The target was a STAS/SEC14 domain-containing protein from a Gemmatimonadaceae bacterium, and the binder was a nanobody. The site posed a mixed chemical problem. One part was a strand near the start of the target, where greasy Val3, Ile5 and Ile7 alternated with charged Glu4, Glu6 and Arg8. Beside it ran a helix that offered Val23, Leu26 and Ile35 for packing, but also Arg27 and the polar Asn30, Thr31 and Ser34. A binder therefore had to cover greasy surface without stranding charged or polar groups. All structures and all effects on binding described here were computed by a structure prediction model and its scoring of the interface; none was measured.

Target sequence: MAVEIEIRDDVLCVTLTGTITKVDMLRIGNTVSSIEGSMALAPPRISDFSASQRMEVGFEEMMALAEHRRRSNLANPVRSAMVVSNPLQRGMARMFQTLNDHPLVTIQIFDDREKALAWLREPRAE

Starting binder sequence: QVQLVESGGGLVQAGGSLRLSCAASGNISSMYVIGWYRQTPGSQRELVATILIIRGSTAGNTNYVDSVKGRFTISGDNAKNTVYLQMSSLKPEDTAVYYCNLFLILTRRGGENDYWGQGTQVTVSS

Structure prediction before any mutation:
């Protein structure tokens, strides 16, 4: 079991454990976009990598995921928090953050899940 | 705890049609993504088509890989707990083993939430 997805308190929660494969990342991207497309307003997202042990994805796979995200038709601004616990996870999160050019998606990286949740709950400027 | 039975594969000439079936049984959560992945020897599985199922709703958000859009249609029969992939205008490039996948949403951590069928061969001759 490498990936769990849950909607809790109007937050789309993605939790990654163990070894993360290319198929796992495709499933995450596909599932998130399916859920967002089924809702009138896309929820804020938390993606928690902190318990993952190994990532079997590289730059090409991260580019493909970012391109898939770029094509999302979002009706509203979305905050996306990424939770990491080690330099490899942080590096991959920064790569995805850097590759993101979707005008409605703001990505921030945290080393503490509660801080990530707090940021997702902050009032939006304007 | 969940079982998937695939059927409907076979040999067909280019331009032909096939319908794949995936029957799901067991304890299935109220929200899940079910669909089809395909694989050729020496390659990783690729997403073909998925549908989001929400129990108590008729909404089924679908996603397709670009190479099959307009040719393949995924649909569900809620009365039979069965999903179908209608494949039309088949090309030799569609030759692969097709796997049904069911991914449960809202599953607690540590529980099995990812189920795969055994695969069904689709062969498209030129």
């Amino acid at each position: 079991m490498a990936v769990e997805i849950e909607i809790r308190d109007d937050v789309l929660c993605v939790t990654l454990t163990g070894t993360i494969t290319k198929v796992d990342m495709l499933r995450i991207g596909n599932t998130v976009s399916s859920i967002e497309g089924s809702m009138a307003l896309a929820p804020p997202r938390i993606s928690d990598f902190s318990a993952s042990q190994r990532m079997e994805v590289g730059f090409e796979e991260m580019m493909a995921l970012a391109e898939h995200r770029r094509r999302s038709n979002l009706a509203n601004p979305v905050r996306s928090a990424m939770v990491v616990s080690n330099p490899l996870q942080r590096g991959m999160a920064r790569m995805f953050q850097t590759l993101n050019d979707h005008p409605l998606v703001t990505i921030q990286i945290f080393d503490d899940r509660e801080k990530a949740l707090a940021w997702l709950r902050e009032p939006r400027a304007e | 705890q969940v079982q998937l039975v695939e059927s409907g594969g076979g040999l067909v000439q280019a331009g032909g049609s096939l319908r794949l079936s995936c029957a799901a049984s067991g304890n299935i959560s109220s929200m899940y993504v079910i669909g089809w992945y395909r694989q050729t020897p020496g390659s990783q599985r690729e997403l073909v088509a998925t549908i989001l199922i929400i129990r108590g709703s008729t909404a089924g958000n679908t996603n397709y890989v670009d190479s099959v859009k307009g040719r393949f249609t995924i649909s569900g029969d809620n009365a039979k707990n069965t999903v179908y992939l209608q494949m039309s205008s088949l090309k030799p490039e569609d030759t692969a083993v097709y796997y049904c996948n069911l991914f449960l949403i809202l599953t607690r951590r540590g529980g099995e939430n990812d189920y795969w069928g055994q695969g069904t061969q689709v062969t498209v001759s030129s």

Residues were numbered sequentially along each chain, not by an antibody scheme. In the starting model, the third binding loop (CDR3) did much of the work. Binder Phe103 and Ile105 packed against the strand and helix, Leu106 paired backbone to backbone with the target's Ile5, and Asp114 formed a salt bridge with the target's Arg27. The first two loops and nearby framework residues covered the rest of the helix.

Round 1: V33D

The first swap, V33D, lay in the first binding loop (CDR1). The binder bearing it was predicted to stick to the target far worse than the starting design, which remained the best design so far. Val33 had packed on the target's Thr31. With Asp33 the model no longer settled on a reliable placement, so no new contacts could be read. A likely reason is that a charged side chain replaced a greasy one without gaining a secure partner in this design.

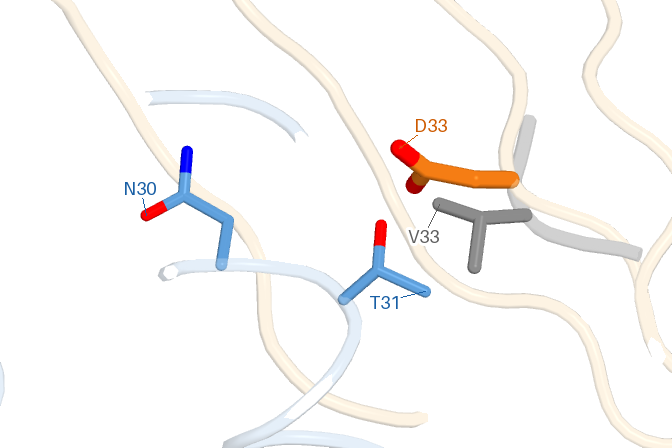
Close-up of V33D near the target's Asn30 and Thr31, with the old side chain in gray, the new one in orange and the target's residues in blue. Here and below, any dashes link polar atoms that lie close in one sampled model; the text goes by what most predictions agree on, which may be fewer bonds.

Round 2: N113R

N113R changed a residue late in CDR3. Introducing it into the binder was predicted to decrease affinity for the target greatly, and the swap was dropped. The side chain of Asn113 had hydrogen-bonded to the backbone of the target's Val3 and packed on Met1. The arginine variant had no trustworthy modelled pose. Arginine can also form hydrogen bonds, so its much greater size is the more plausible problem.

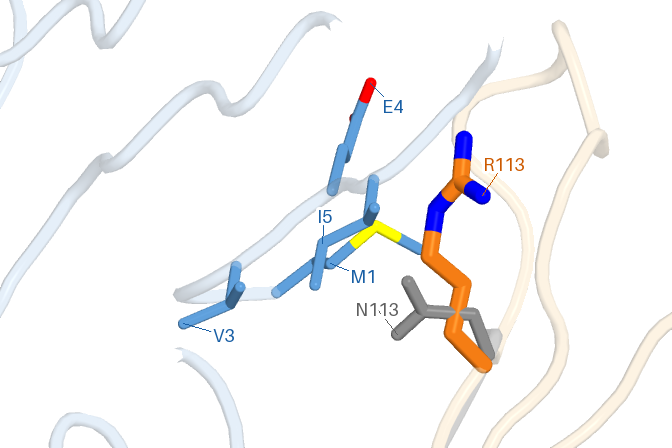
Close-up of N113R near the target's Met1, Val3, Glu4 and Ile5.

Round 3: I105Y

I105Y fell in the middle of CDR3. It yielded a binder that, compared to the best design so far, was predicted to grip the target far less firmly, and the starting design was kept. Ile105 had packed on the target's Ile5, Thr31 and Ile35, a largely greasy setting. The binding pose became uncertain once tyrosine was present. Tyrosine is larger and carries a polar hydroxyl, and either feature may have suited that setting poorly.

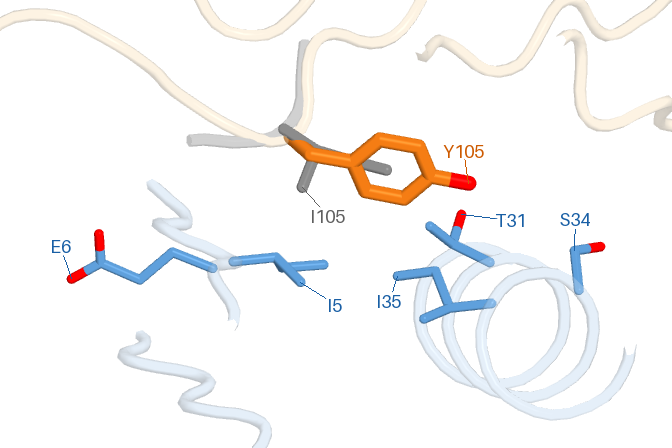
Close-up of I105Y near the target's Ile5, Glu6, Thr31, Ser34 and Ile35.

Round 4: I54F, N101M and G111S

Three swaps were made together: I54F in the second binding loop (CDR2), and N101M and G111S in CDR3. Engineered into the best design so far, the set was predicted to loosen binding to the target severely, and none of it was carried forward. The original residues had made only marginal contact, Ile54 with the target's Ser38, Asn101 with Arg27 and Gly111 with Met1. No dependable pose emerged for the variant. All three new side chains were larger than or different in polarity from the old ones, but the round could not show which swap did the harm.

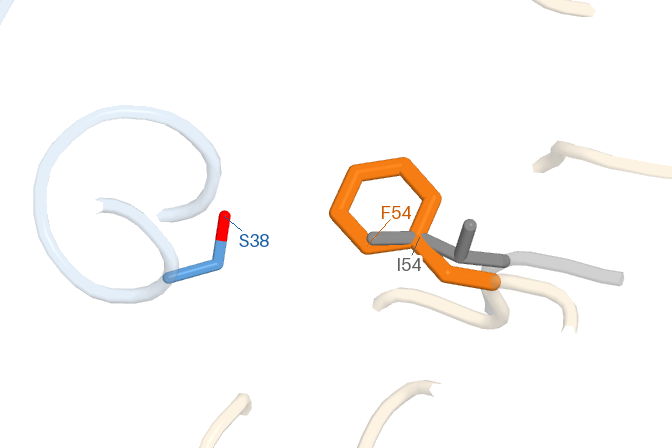
Close-up of I54F, laid onto the earlier design's pose, near the target's Ser38.

Round 5: F103L

F103L replaced an aromatic residue in CDR3 with a smaller greasy one. The binder bearing F103L was predicted to stick to the target better than the best design so far, and it took over that place. Phe103 had packed on the target's Val3, Ile5 and Arg27, whereas Leu103 packed on Ile5 and Thr31. Elsewhere, binder Trp116 moved its packing from the target's Val23 to Arg27, while Gln44 lost Lys22 and Ile105 lost Thr31. Contacts were thus exchanged rather than simply added; the smaller leucine may have fitted between strand and helix more easily.

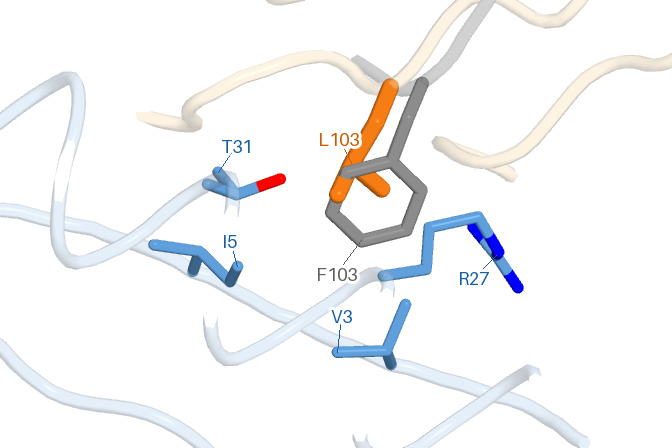
Close-up of F103L near the target's Val3, Ile5, Arg27 and Thr31.

Round 6: N101D

N101D put an acid in CDR3, close to the target's Arg27. Introducing it into the binder was predicted to decrease affinity for the target, and Asn101 was retained. Asn101 had only grazed Arg27, while Asp101 formed a salt bridge with it. Yet the hydrogen bonds from binder Thr50 and Asn63 to the target's Asn30 disappeared, as did the packing of Leu103 on Thr31. The new charge pair probably did not repay those losses, particularly as Asp114 already offered Arg27 an acid.

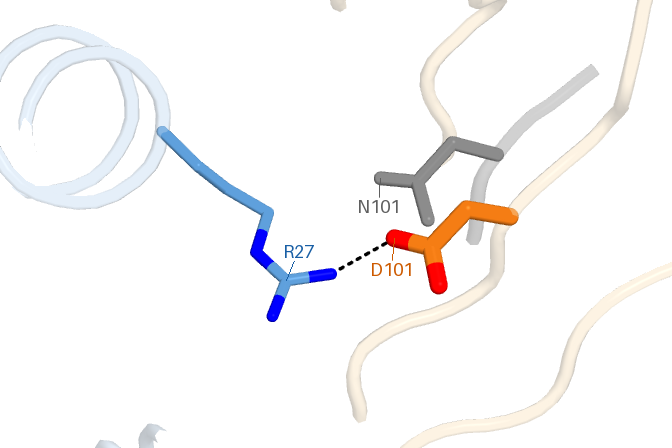
Close-up of N101D near the target's Arg27.

Round 7: R109P

R109P altered the outer part of CDR3. It yielded a binder that, compared to the best design so far, was predicted to grip the target less firmly, so Arg109 stayed. That arginine had sat near the target's Arg8 and Arg113, all of like charge. Pro109 removed the repulsion and packed on Arg8, but Leu103 lost its packing on Thr31. Relieving the charge clash was evidently not enough in the model; proline's rigidity may have disturbed the loop.

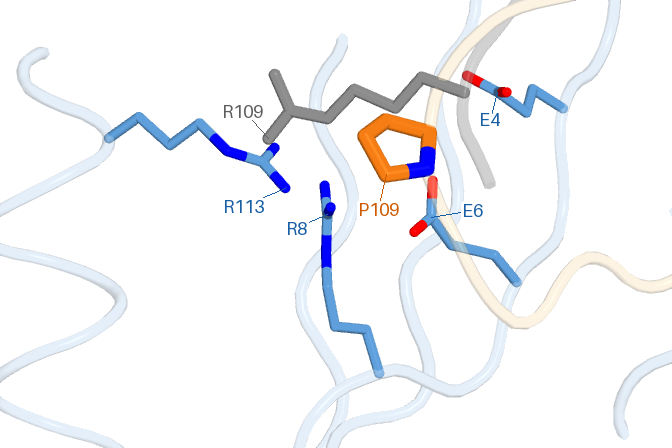
Close-up of R109P near the target's Glu4, Glu6, Arg8 and Arg113.

Round 8: T107S

T107S was a small trim in CDR3, removing one methyl group and keeping the hydroxyl. Engineered into the best design so far, it was predicted to leave binding to the target about the same, and the swap was not adopted. Thr107 had touched the target's Glu6 only slightly, and Ser107 made no lasting contact. Arg109 also moved out of the neighborhood of the target's Arg113. So little had rested on Thr107 that a near-neutral result was unsurprising.

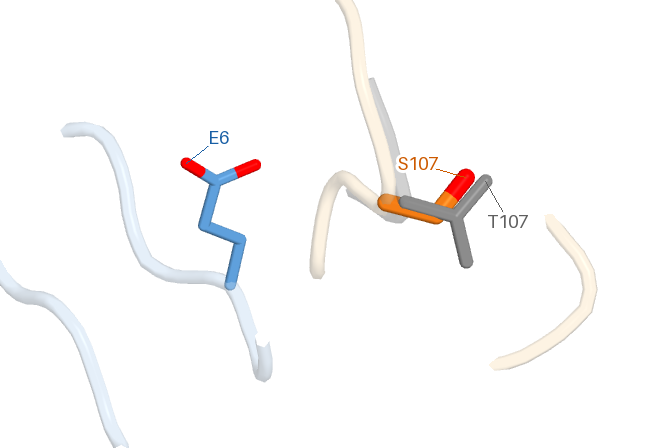
Close-up of T107S near the target's Glu6.

Round 9: V33D

V33D was tried again, now in the binder carrying F103L. The binder bearing it was predicted to stick to the target far worse than the best design so far, and Val33 was restored. As before, Val33 had packed on the target's Thr31, and the aspartate variant lacked a pose that could be relied on. The target's Arg27 lay nearby as a possible partner for the acid, but the available contacts did not explain why the model failed to use it.

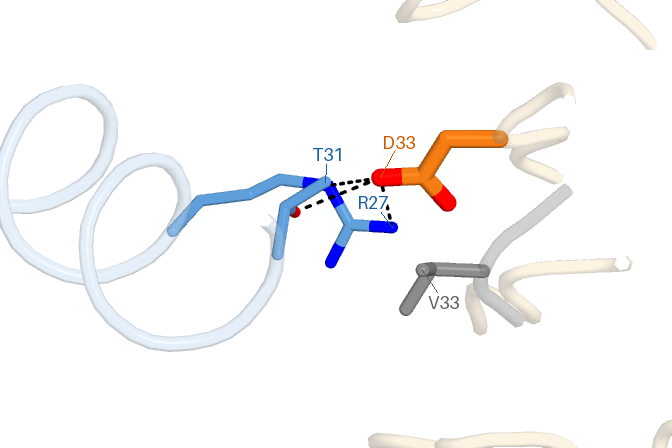
Close-up of V33D in the F103L binder, near the target's Arg27 and Thr31.

Round 10: N101E

N101E tested the longer acid at the CDR3 position that had earlier received aspartate. Introducing it into the binder was predicted to decrease affinity for the target greatly, and Asn101 was kept. The asparagine had made slight contact with the target's Arg27; for Glu101 the model gave no placement firm enough to interpret. Opposite charge alone was again insufficient, and the extra length of glutamate may have added to the difficulty.

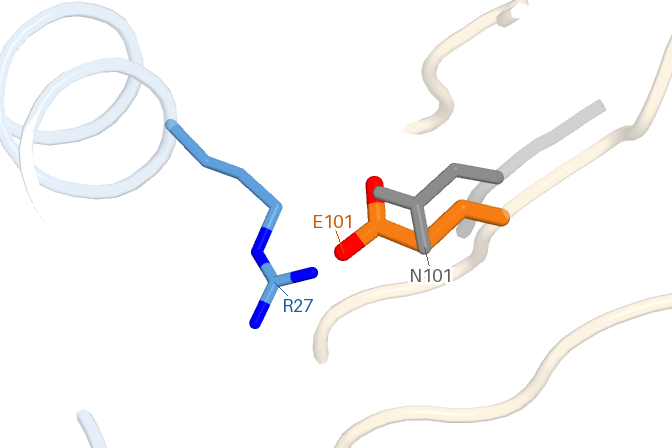
Close-up of N101E near the target's Arg27.

Round 11: D114M

D114M exchanged an acid at the end of CDR3 for a greasy side chain. It yielded a binder that, compared to the best design so far, was predicted to grip the target far less firmly, and Asp114 remained. Asp114 had formed a salt bridge with the target's Arg27. Methionine could not replace that charge pairing, which probably contributed to the loss of a well-defined modelled pose.

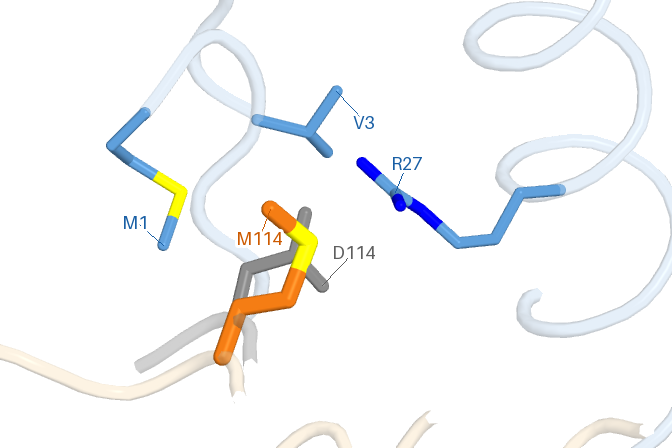
Close-up of D114M near the target's Met1, Val3 and Arg27.

Round 12: N113W

N113W placed a large aromatic residue where arginine had been tried before. Engineered into the best design so far, it was predicted to loosen binding to the target severely, and it was not retained. Asn113 had hydrogen-bonded through its side chain to the backbone of the target's Val3 and packed on Glu4. With Trp113, the modelled complex became unreliable. Like arginine, tryptophan is much bulkier than asparagine, so limited room remained a plausible explanation.

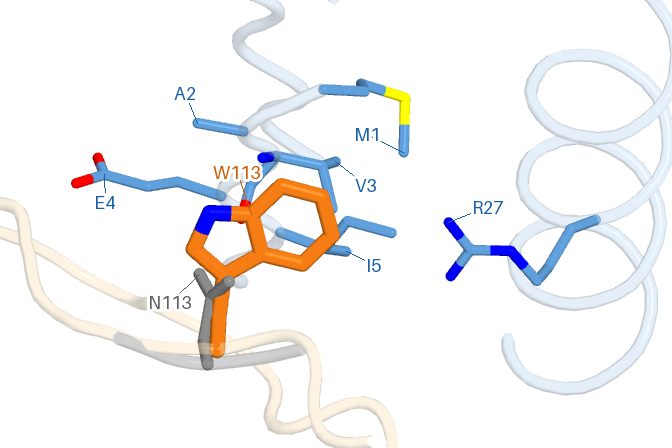
Close-up of N113W, laid onto the earlier design's pose, near the target's Met1, Ala2, Val3, Glu4, Ile5 and Arg27.

Round 13: I28L, V33D and L106R

This round combined I28L and V33D in CDR1 with L106R in CDR3. The binder bearing all three was predicted to stick to the target better than the best design so far, and all three were carried forward. Position 28 had no lasting target contact before or after. Val33 had packed on the target's Thr31; Asp33 kept that packing, hydrogen-bonded to Thr31, and met Arg27 through both a salt bridge and a backbone hydrogen bond. Arg106 kept the backbone pairing with Ile5 that Leu106 had made and extended it to Ile7.

Binder Tyr37 gained a hydrogen bond to Arg27, and Leu47 shifted from Asn30 to Leu26 and Arg27. Thr50 and Asn63 lost their hydrogen bonds to Asn30. Better charge pairing may explain the gain, but L106R was never tested alone, so the credit could not be divided.

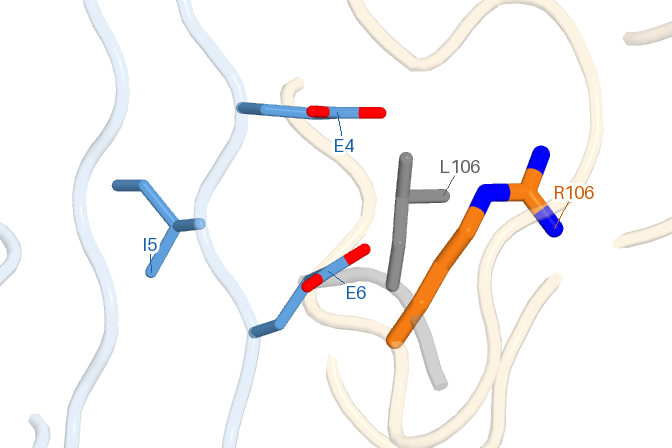
Close-up of L106R near the target's Glu4, Ile5 and Glu6.

Round 14: I34V, G35L and R106E

I34V and G35L in CDR1 were joined by R106E, which reversed the charge at position 106. Introducing the set into the binder was predicted to decrease affinity for the target greatly, and it was discarded. Ile34 and Gly35 had only brushed the target's Arg27, while Arg106 had paired through its backbone with Ile5 and Ile7. The variant had no pose worth interpreting. An acid near the target's Glu4 and Glu6 would be expected to meet repulsion, but the bulkier residue at position 35 could also have been at fault.

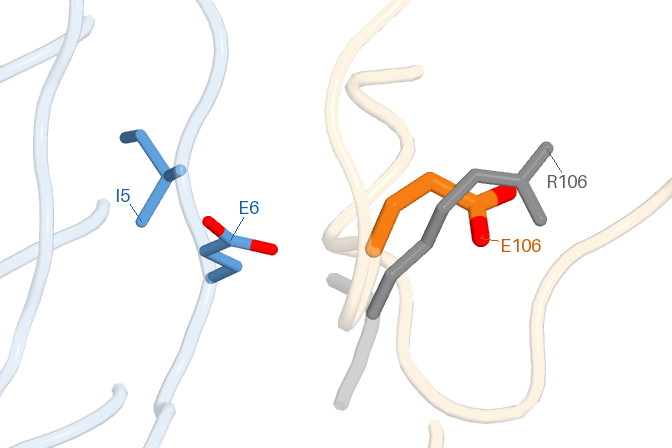
Close-up of R106E near the target's Ile5 and Glu6.

Round 15: N101V

N101V made the same CDR3 position greasy. It yielded a binder that, compared to the best design so far, was predicted to grip the target far less firmly, and asparagine was kept once more. By this stage Asn101 hydrogen-bonded to the target's Arg27. Valine's side chain cannot form such a bond, a likely part of the reason that the model lost confidence in the complex.

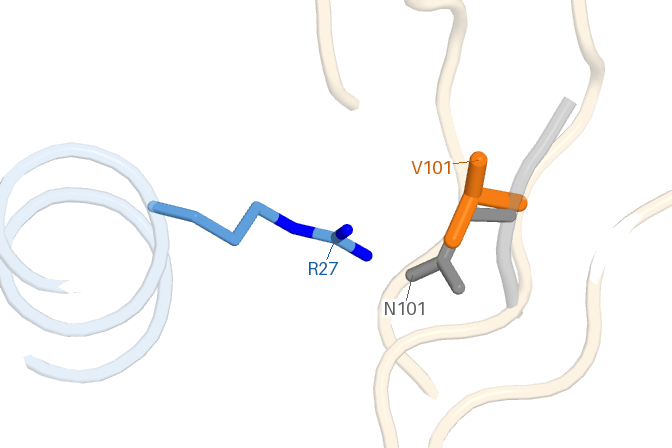
Close-up of N101V, laid onto the earlier design's pose, near the target's Arg27.

Round 16: L104V

L104V shortened a greasy residue in CDR3. Engineered into the best design so far, it was predicted to tighten binding to the target, and it was carried forward. Residue 104 had only a fleeting contact with the target's Ile5 both before and after, so the direct contacts did not explain the gain. Nearby, however, Asn101 acquired a backbone hydrogen bond to Arg27, and Leu103 packed on Ile5 and Thr31. The smaller valine may have let its neighbors settle better.

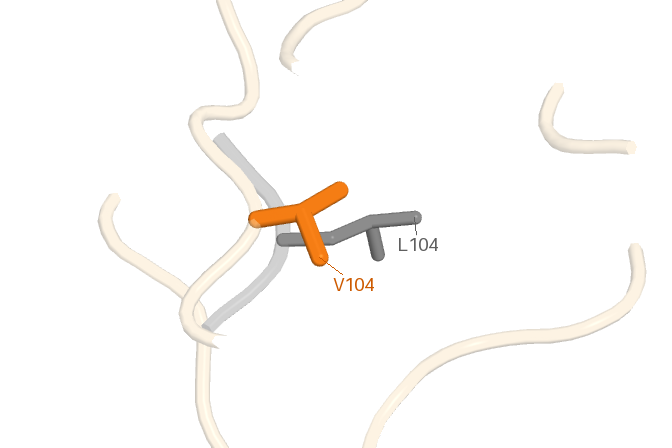
Close-up of L104V, with no target residue close enough to be drawn.

Round 17: I34V, R108W and R109T

I34V in CDR1 was combined with R108W and R109T in CDR3. The binder bearing the set was predicted to stick to the target worse than the best design so far, and none of it was adopted. Val34 and Trp108 still made only light contact, with Arg27 and with Glu6 and Arg8 respectively. Thr109 removed a like charge from beside the target's Arg8 but gained little. Met31 lost Ile7, Asn101 lost its backbone hydrogen bond to Arg27, and Leu103 lost Thr31. These losses fit the poorer prediction, though no single swap could be blamed.

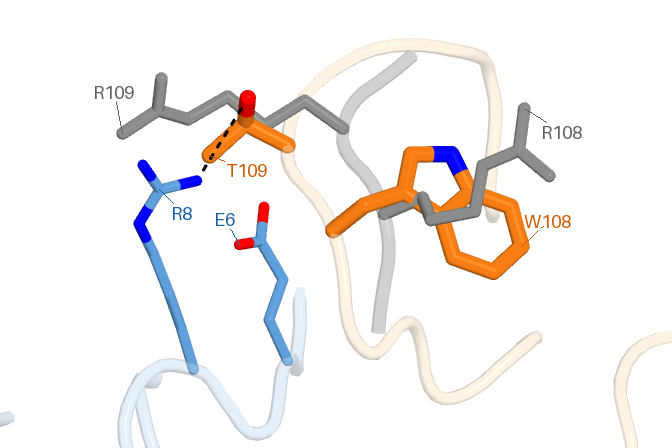
Close-up of R108W and R109T near the target's Glu6 and Arg8.

The final design and what the target favored

The best design overall was the one reached in round 16, with I28L, V33D, F103L, L104V and L106R. It was predicted to bind far better than the starting design, with a confidently modelled interface.

Final binder sequence: QVQLVESGGGLVQAGGSLRLSCAASGNLSSMYDIGWYRQTPGSQRELVATILIIRGSTAGNTNYVDSVKGRFTISGDNAKNTVYLQMSSLKPEDTAVYYCNLLVIRTRRGGENDYWGQGTQVTVSS

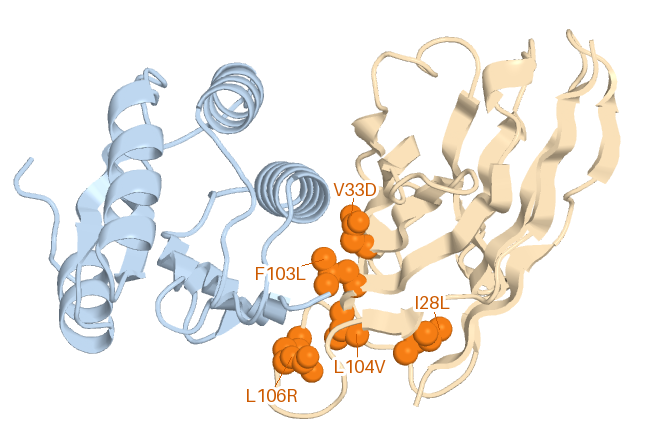
The whole final complex, with the target in pale blue, the binder in pale orange and the side chains that differ from the start as orange spheres.

The predictions favored a binder that answered both the greasy and the charged parts of this site. Against the strand and helix, position 105 favored isoleucine over tyrosine, and position 103 favored leucine over phenylalanine. In the final model, Leu103 reached the target's Met1, Ile5, Arg27 and Thr31, while Ile105 covered Ile5, Ile7 and Ile35. Compact greasy side chains were the better choice at both positions.

The target's Arg27 called for an acid, but placement and context mattered. Asp33 paired with it in the final design, although V33D had fared badly twice without I28L and L106R. Asp114 was needed when it was tested against methionine; in the final model it contacted Met1 instead, so its later importance was less certain. Position 101 favored asparagine: aspartate, glutamate and valine all did worse there, and methionine failed as part of a set.

Along the strand edge, Arg106 formed a salt bridge with the target's Glu4 and kept its backbone pairing with Ile5 and Ile7. A basic residue there looked suitable and an acid risky, though both were tested only alongside other swaps. Position 113 favored small, polar asparagine, which bonded to the backbone of Val3; arginine and tryptophan were to be avoided. At position 109, removing the arginine brought no benefit, even though it lay near the target's Arg8. Position 107 tolerated a small change, and valine at 104 helped without a clear contact of its own.